# A nanobody against a cupin domain

The starting design is a 126-residue nanobody modelled against a cupin domain-containing protein from Candidatus Kryptonia.

Target sequence: MKLTRWDKSYKPDVEELKNILRSEGMTPYIWMDEPGTYYGNHSHAFDEVRWVVSGKMRYGVNNEEFVLGPGDRLDLPAGTIHWARVEGDEPVVYLCASK

Starting design: DVQLVESGGGLVQAGGSLRVSCAASGRTSDLAIVGWFRQAPGKEREFVAAILLPDGGTYYADSVKGRFTISRDSAKNTVYLQMNSLKPEDTAVYYCAANEIIYGRRMTRPDKYAYWGQGTQVTVSS

Predicted structure:
């Protein structure tokens, strides 16, 4: 897996992030989860990207836990078992894409 | 804007099959999800099925799982709902709905869809 933290001084712009994902050959789409949402351990048969626009999402991968905030990107190889939970009291908005 | 037009409704006997279609036109490039909802007389609209347009993921209400199949033809901007093993309780007006954002587990809520078709009547006789 690869975790890329946001290193800009400005807030992430959803259209900018979409264009980056399109330039990488993906078709991004917007997902929103409300506080209290939890996805138990699962995996996918394809490589995937999650890129947070606003809010926070907590992930568990390979016995590690970390929180994605605005602009943070997670690349998960196919078959990677993970769980995810909305962090805090605000909805999370993120881009989803797969290869 | 986006326009959705359902077609394919009609009268069918219990145990029969019917396919309804949802043709999308207008500004469709940003659509991420298409859902089917249905409304029987005197009841609230209820979720039937949804398909995620980018990756083809599908979701079904428990009451139709195993009997209904949602699919798409991206070349024609059309989403289909194949309804098999129809029962009288499937009788309803079926609505196509679409949105640019997927609201996770709340994709079953009608208020999470910005665009709606006019509906097509499906009647299942016993």

The binder's CDR3 loop lies along a target strand, with I102 and G104 making backbone hydrogen bonds to it. Binder I101, I102 and Y103 cover the strand's side chains, Y29 to M32, while binder R105 and R106 reach the adjoining target loop. From CDR2, L52, P54 and D55 meet the target's aromatic pair, Y29 and W31.

Numbering runs sequentially along each chain, not by an antibody scheme, and replacements are always in the binder. All structures and binding outcomes here are computed, not measured.

## The target strand and its adjoining loop

Q: Binder D55 hydrogen-bonds to target Y29, and binder Y103 rests on target M32. Does D55V+Y103L leave predicted affinity intact?

A: No, it drops sharply. The model cannot place the binder reliably, so there are no contacts to explain the loss or assign it to either replacement.

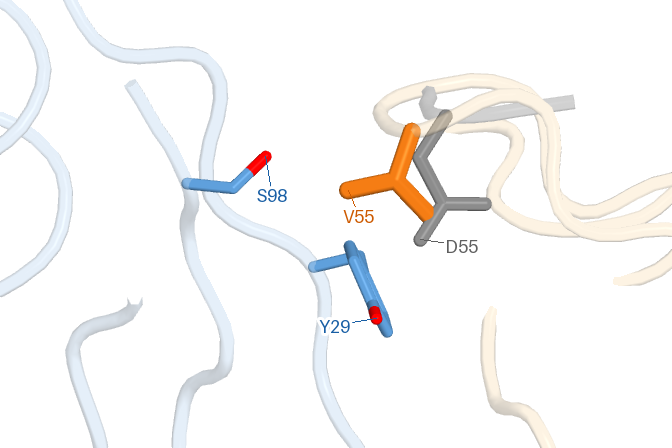
D55V near target Y29 and S98, with the old side chain gray, the new one orange and target residues blue. Throughout, dashed lines are the polar contacts of just the one model drawn; the text follows the consensus of the predictions, so the two can differ.

Q: Binder P54 lies against target Y29, and binder R106 forms a salt bridge with target E34. Does P54Y+R106H strengthen predicted binding?

A: No, it gets much weaker. The tyrosine reaches target Y29, W31 and C96, but the histidine only grazes E34, and binder D55 and I102 lose their contacts with Y29. The bulky ring may disturb its neighbours, though two simultaneous replacements leave the cause open.

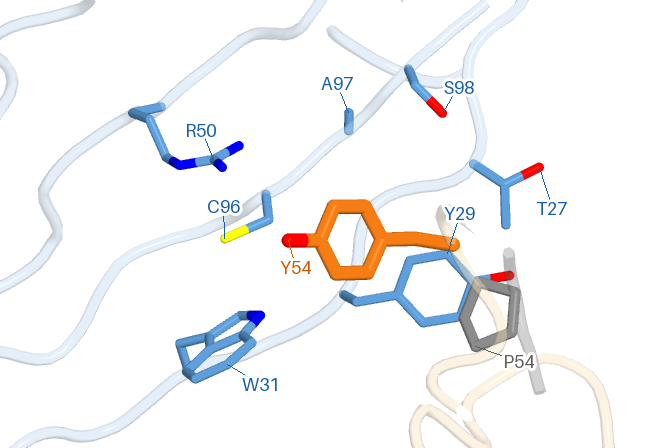
P54Y among target residues including Y29, W31 and C96.

Q: Binder I101 touches target I30, and binder G104 pairs with the backbone of target M32. Does the I101V+G104L variant hold on more tightly in the model?

A: Seemingly not; its predicted grip loosens. Valine still meets I30, but leucine loses the backbone bond, and the hydrogen bonds from binder D55 and R105 vanish. A side chain at 104 may crowd the paired backbones.

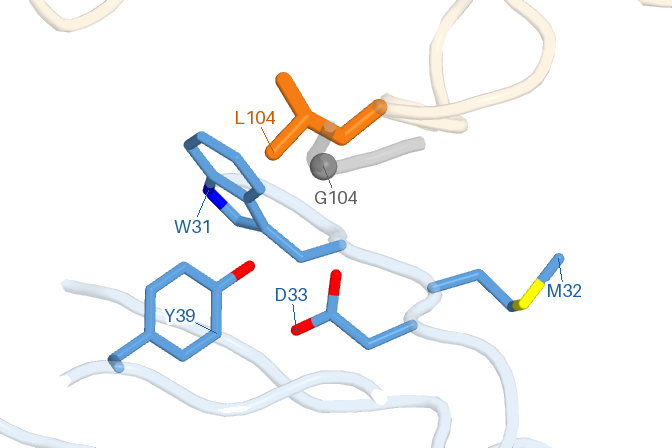
G104L beside target W31, M32, D33 and Y39.

Q: I101Y puts an aromatic ring where isoleucine meets target I30. Where does this variant stand relative to the running best in predicted binding?

A: Far behind. No dependable bound arrangement emerges. Tyrosine may be too large here, but there are no contacts to confirm that.

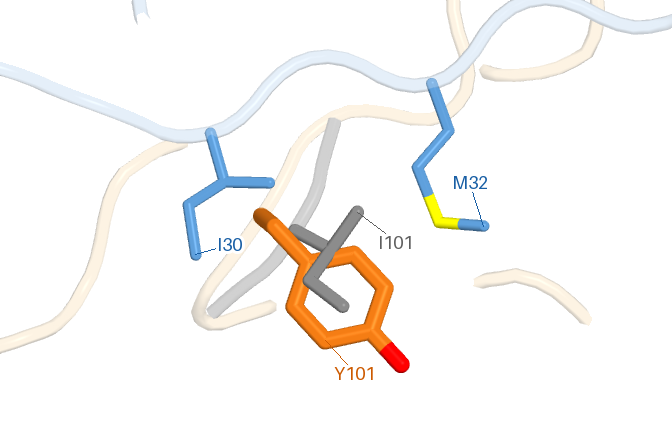
I101Y near target I30 and M32.

Q: Binder D55 bonds to target Y29, while binder R105 bonds to the backbone of target Y38 and leans on Y39. Is D55N+R105A likely to hurt the interaction?

A: No, predicted binding stays about the same, and the starting design remains the running best. Asparagine keeps the hydrogen bond, while alanine makes no lasting contact. Neither the charge at 55 nor the arginine's contacts appear essential.

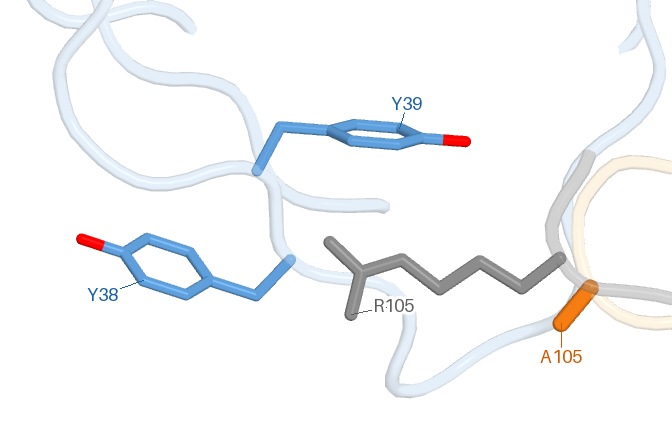
R105A beside target Y38 and Y39.

## The rim and the strand's flanks

Q: Binder D30, in CDR1, only brushes target R22. Does D30G leave predicted affinity intact?

A: Yes, it is about unchanged, and the replacement is not kept. Glycine has no steady contact, which suggests that this rim position contributes little.

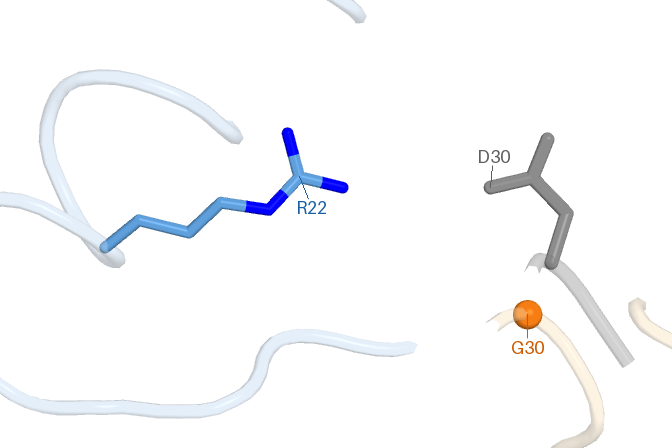
D30G near target R22.

Q: Binder G104 bonds to the backbone of target M32, and binder R106 pairs with target E34. Does G104D+R106K strengthen modelled binding?

A: No, it becomes far weaker. The backbone bond and salt bridge survive, but the aspartate sits near target D33, and binder D55 and R105 lose their hydrogen bonds. Repulsion between the acids plausibly adds to crowding at 104, although lysine may share the blame.

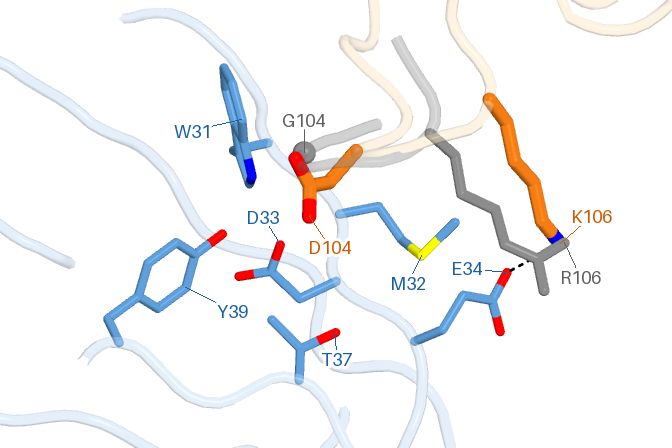
G104D+R106K with target residues including M32, D33 and E34.

Q: Binder P54 contacts target Y29, and binder R105 contacts target Y38 and Y39. Is the P54V+R105I variant predicted to hold on more tightly?

A: Seemingly not; its computed grip loosens greatly. Valine still touches Y29, while isoleucine finds no stable partner. Losing the arginine's contacts is tolerated in D55N+R105A, so the cost may come from removing proline or placing a branched residue at 105.

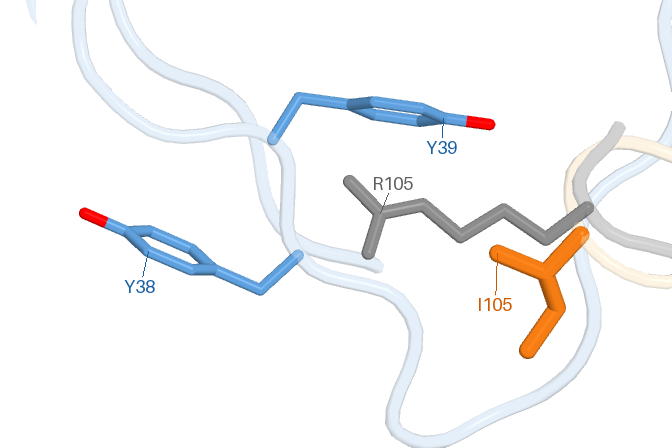
R105I near target Y38 and Y39.

Q: Binder L52 sits on target W31, and binder I101 on target I30. Where does L52Y+I101V stand against the running best in predicted binding?

A: Far behind. Both new residues keep those partners, but binder R105 loses its bond to target Y38. That scarcely explains so large a fall, and neither replacement can be singled out.

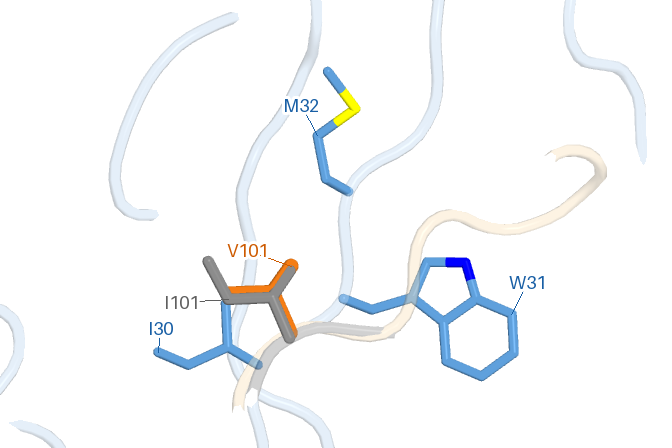
I101V beside target I30, W31 and M32.

Q: Binder A32, in CDR1, hardly reaches target Y29, and binder Y103 covers target M32. Could you say whether A32P+Y103F is likely to hurt the interaction?

A: No, it should actually help, and this design becomes the running best. Proline now nestles against Y29, and phenylalanine stays on M32. Proline's ring suits an aromatic face and may stiffen CDR1, though either replacement could supply the gain.

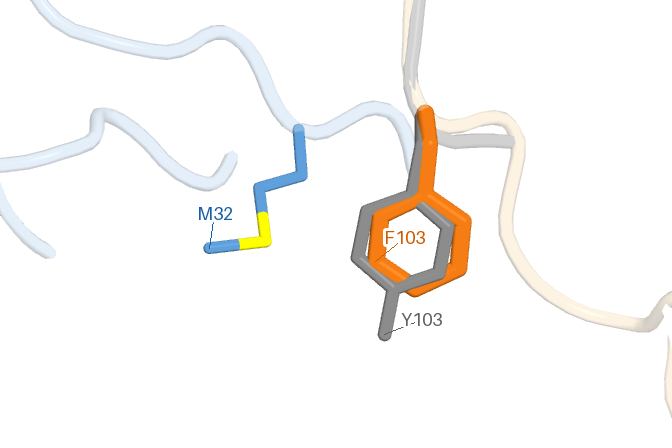
Y103F beside target M32.

Q: Binder G104 and R106 engage the target's M32 backbone and E34 side chain, respectively. Does G104E+R106K leave computed affinity intact?

A: No, it falls steeply. The backbone bond and salt bridge persist, but glutamate approaches target D33, and binder R105 loses its hydrogen bond. Like charges are again a likely cause, although both acidic variants also carry R106K.

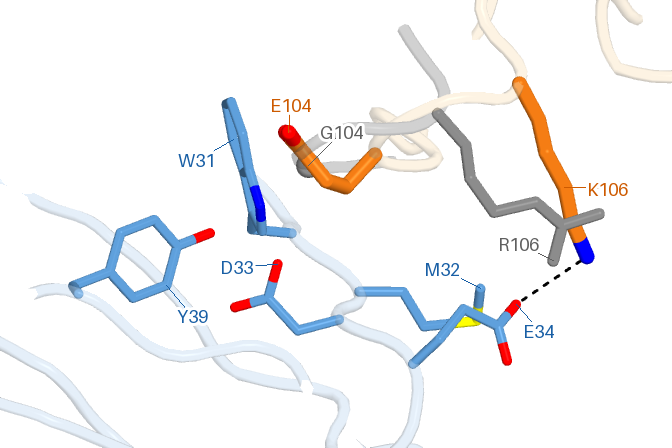
G104E+R106K with target residues including W31, D33 and E34.

## Around the target's aromatic pair

Q: Binder D30 skims target R22, and binder Y59, in CDR2, skims target W31. Does D30Y+Y59H strengthen predicted binding?

A: No, it stays about the same, so the running best is unchanged. The new tyrosine only grazes R22, and histidine makes no persistent contact. Both positions seem peripheral.

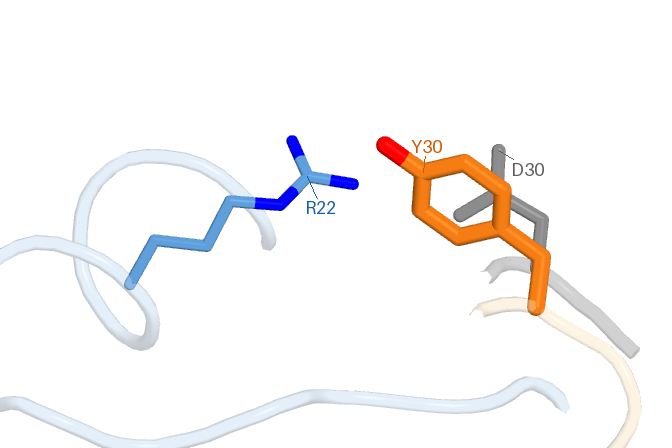
D30Y near target R22.

Q: Binder I102 touches target Y29 and W31 while its backbone bonds to target I30 and M32. Does the I102L variant hold on more tightly in the model?

A: Seemingly not; its predicted grip is far looser. Leucine keeps the backbone bonds and W31 but loses Y29. Moving the branch one carbon outward probably spoils the fit and makes the residue less inclined to form a strand.

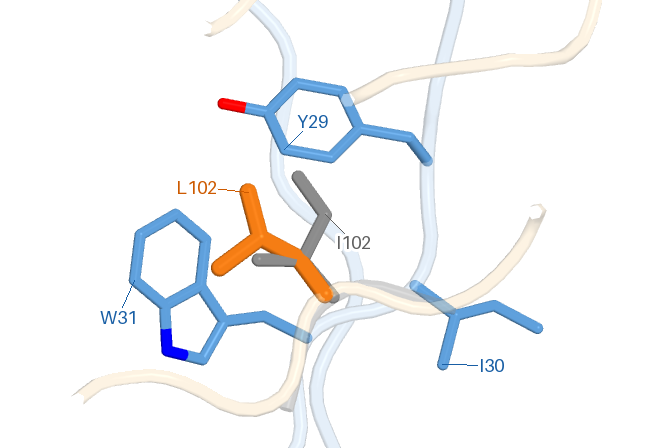
I102L beside target Y29, I30 and W31.

Q: Binder P54 rests against target Y29. Would you tell me where P54V alone stands relative to the running best in predicted binding?

A: Behind it. Valine also meets Y29, so the contacts do not explain the loss. Proline's constrained backbone may help shape CDR2, consistent with the earlier designs that replace it.

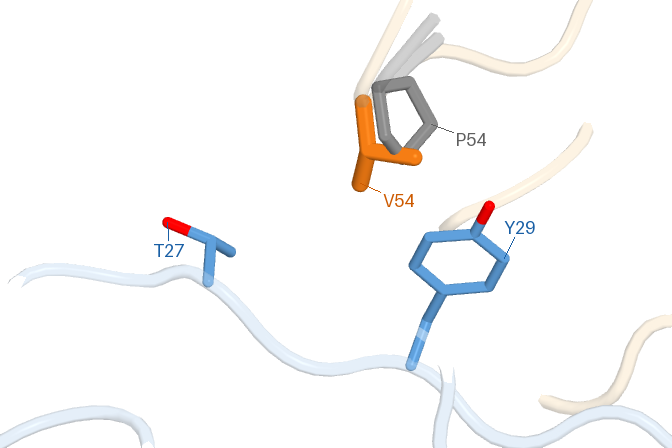
P54V near target T27 and Y29.

## Along the binder's CDR3

Q: Binder F103 lies on target M32, and binder R106 forms its salt bridge with target E34. Is F103Y+R106L likely to hurt the interaction?

A: No, it is predicted to help, and this design becomes the running best. The restored tyrosine stays on M32, and leucine lies against E34 without a salt bridge. Nonpolar contact with the glutamate's carbon chain may matter more than charge pairing, though the two replacements are not tested separately.

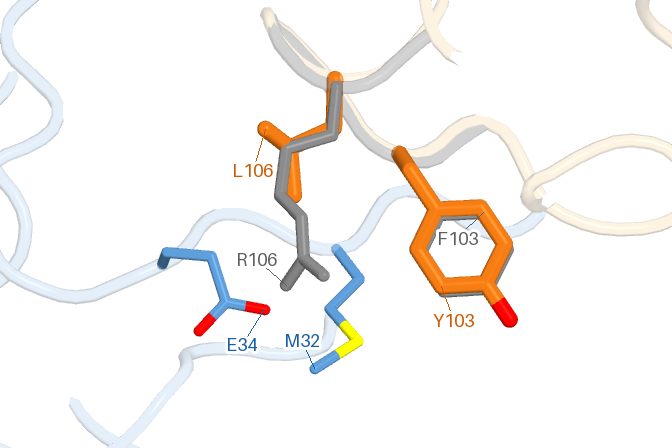
F103Y+R106L beside target M32 and E34.

Q: Binder Y103 again covers target M32. Does Y103L leave predicted affinity intact?

A: No, it drops sharply, and the model finds no reliable placement, as with D55V+Y103L. Methionine interacts well with aromatic rings, which may explain why tyrosine and phenylalanine serve here while leucine does not.

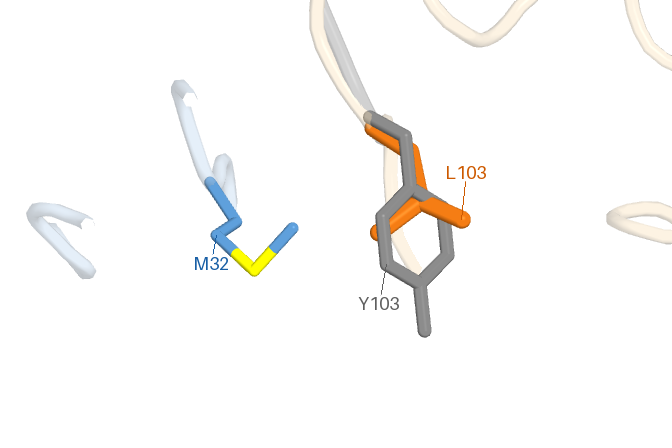
Y103L near target M32.

Q: Binder I102 spans target Y29 and W31 and pairs with the strand's backbone. Does I102V strengthen predicted binding?

A: Yes, it does, making this design the running best. Valine keeps both aromatic contacts and the backbone bonds. Binder L52 gains contact with target Y29, and binder R105 with target Y39. Like isoleucine and unlike leucine, valine branches at the beta carbon, and its smaller size may let neighbours settle closer.

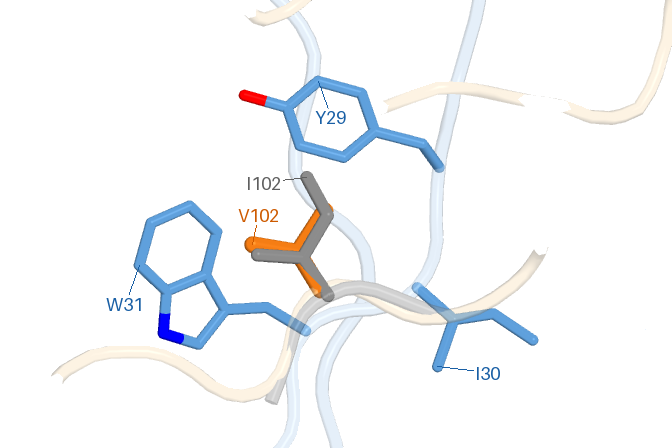
I102V beside target Y29, I30 and W31.

## The whole interface

The best design overall is A32P+I102V+R106L. Its predicted binding is far better than the starting design's, and its interface is modelled with confidence.

Final design: DVQLVESGGGLVQAGGSLRVSCAASGRTSDLPIVGWFRQAPGKEREFVAAILLPDGGTYYADSVKGRFTISRDSAKNTVYLQMNSLKPEDTAVYYCAANEIVYGRLMTRPDKYAYWGQGTQVTVSS

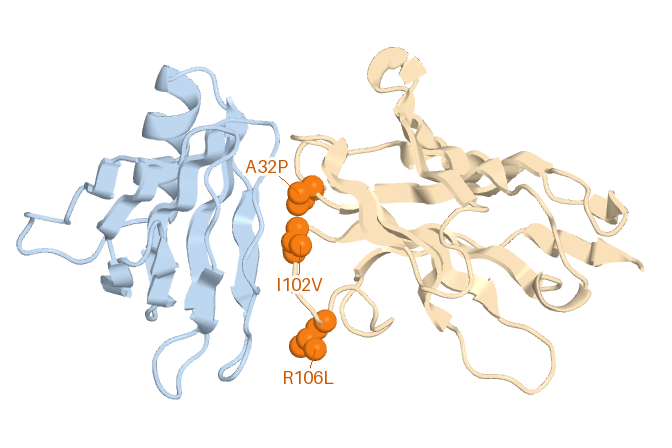
The final complex, with the target pale blue, the binder pale orange and side chains that differ from the start as orange spheres.

The predictions favor a CDR3 that pairs its backbone with target I30 and M32 and covers that strand with closely fitting side chains. On the binder, this means isoleucine at 101, a beta-branched residue at 102, preferably valine, and an aromatic ring at 103. Around target Y29 and W31, the favored design offers prolines at 32 and 54, leucine at 52, methionine at 107 and a hydrogen-bonding residue at 55.

Charge seems less important: leucine serves at binder 106, and alanine is tolerated at 105 alongside D55N. Binder positions 30 and 59 show little preference among the residues tried.

The predictions argue directly against I101Y, I102L, Y103L and P54V. They also favor keeping glycine at binder 104 over a bulky or acidic residue near target D33, although that evidence comes only from paired replacements.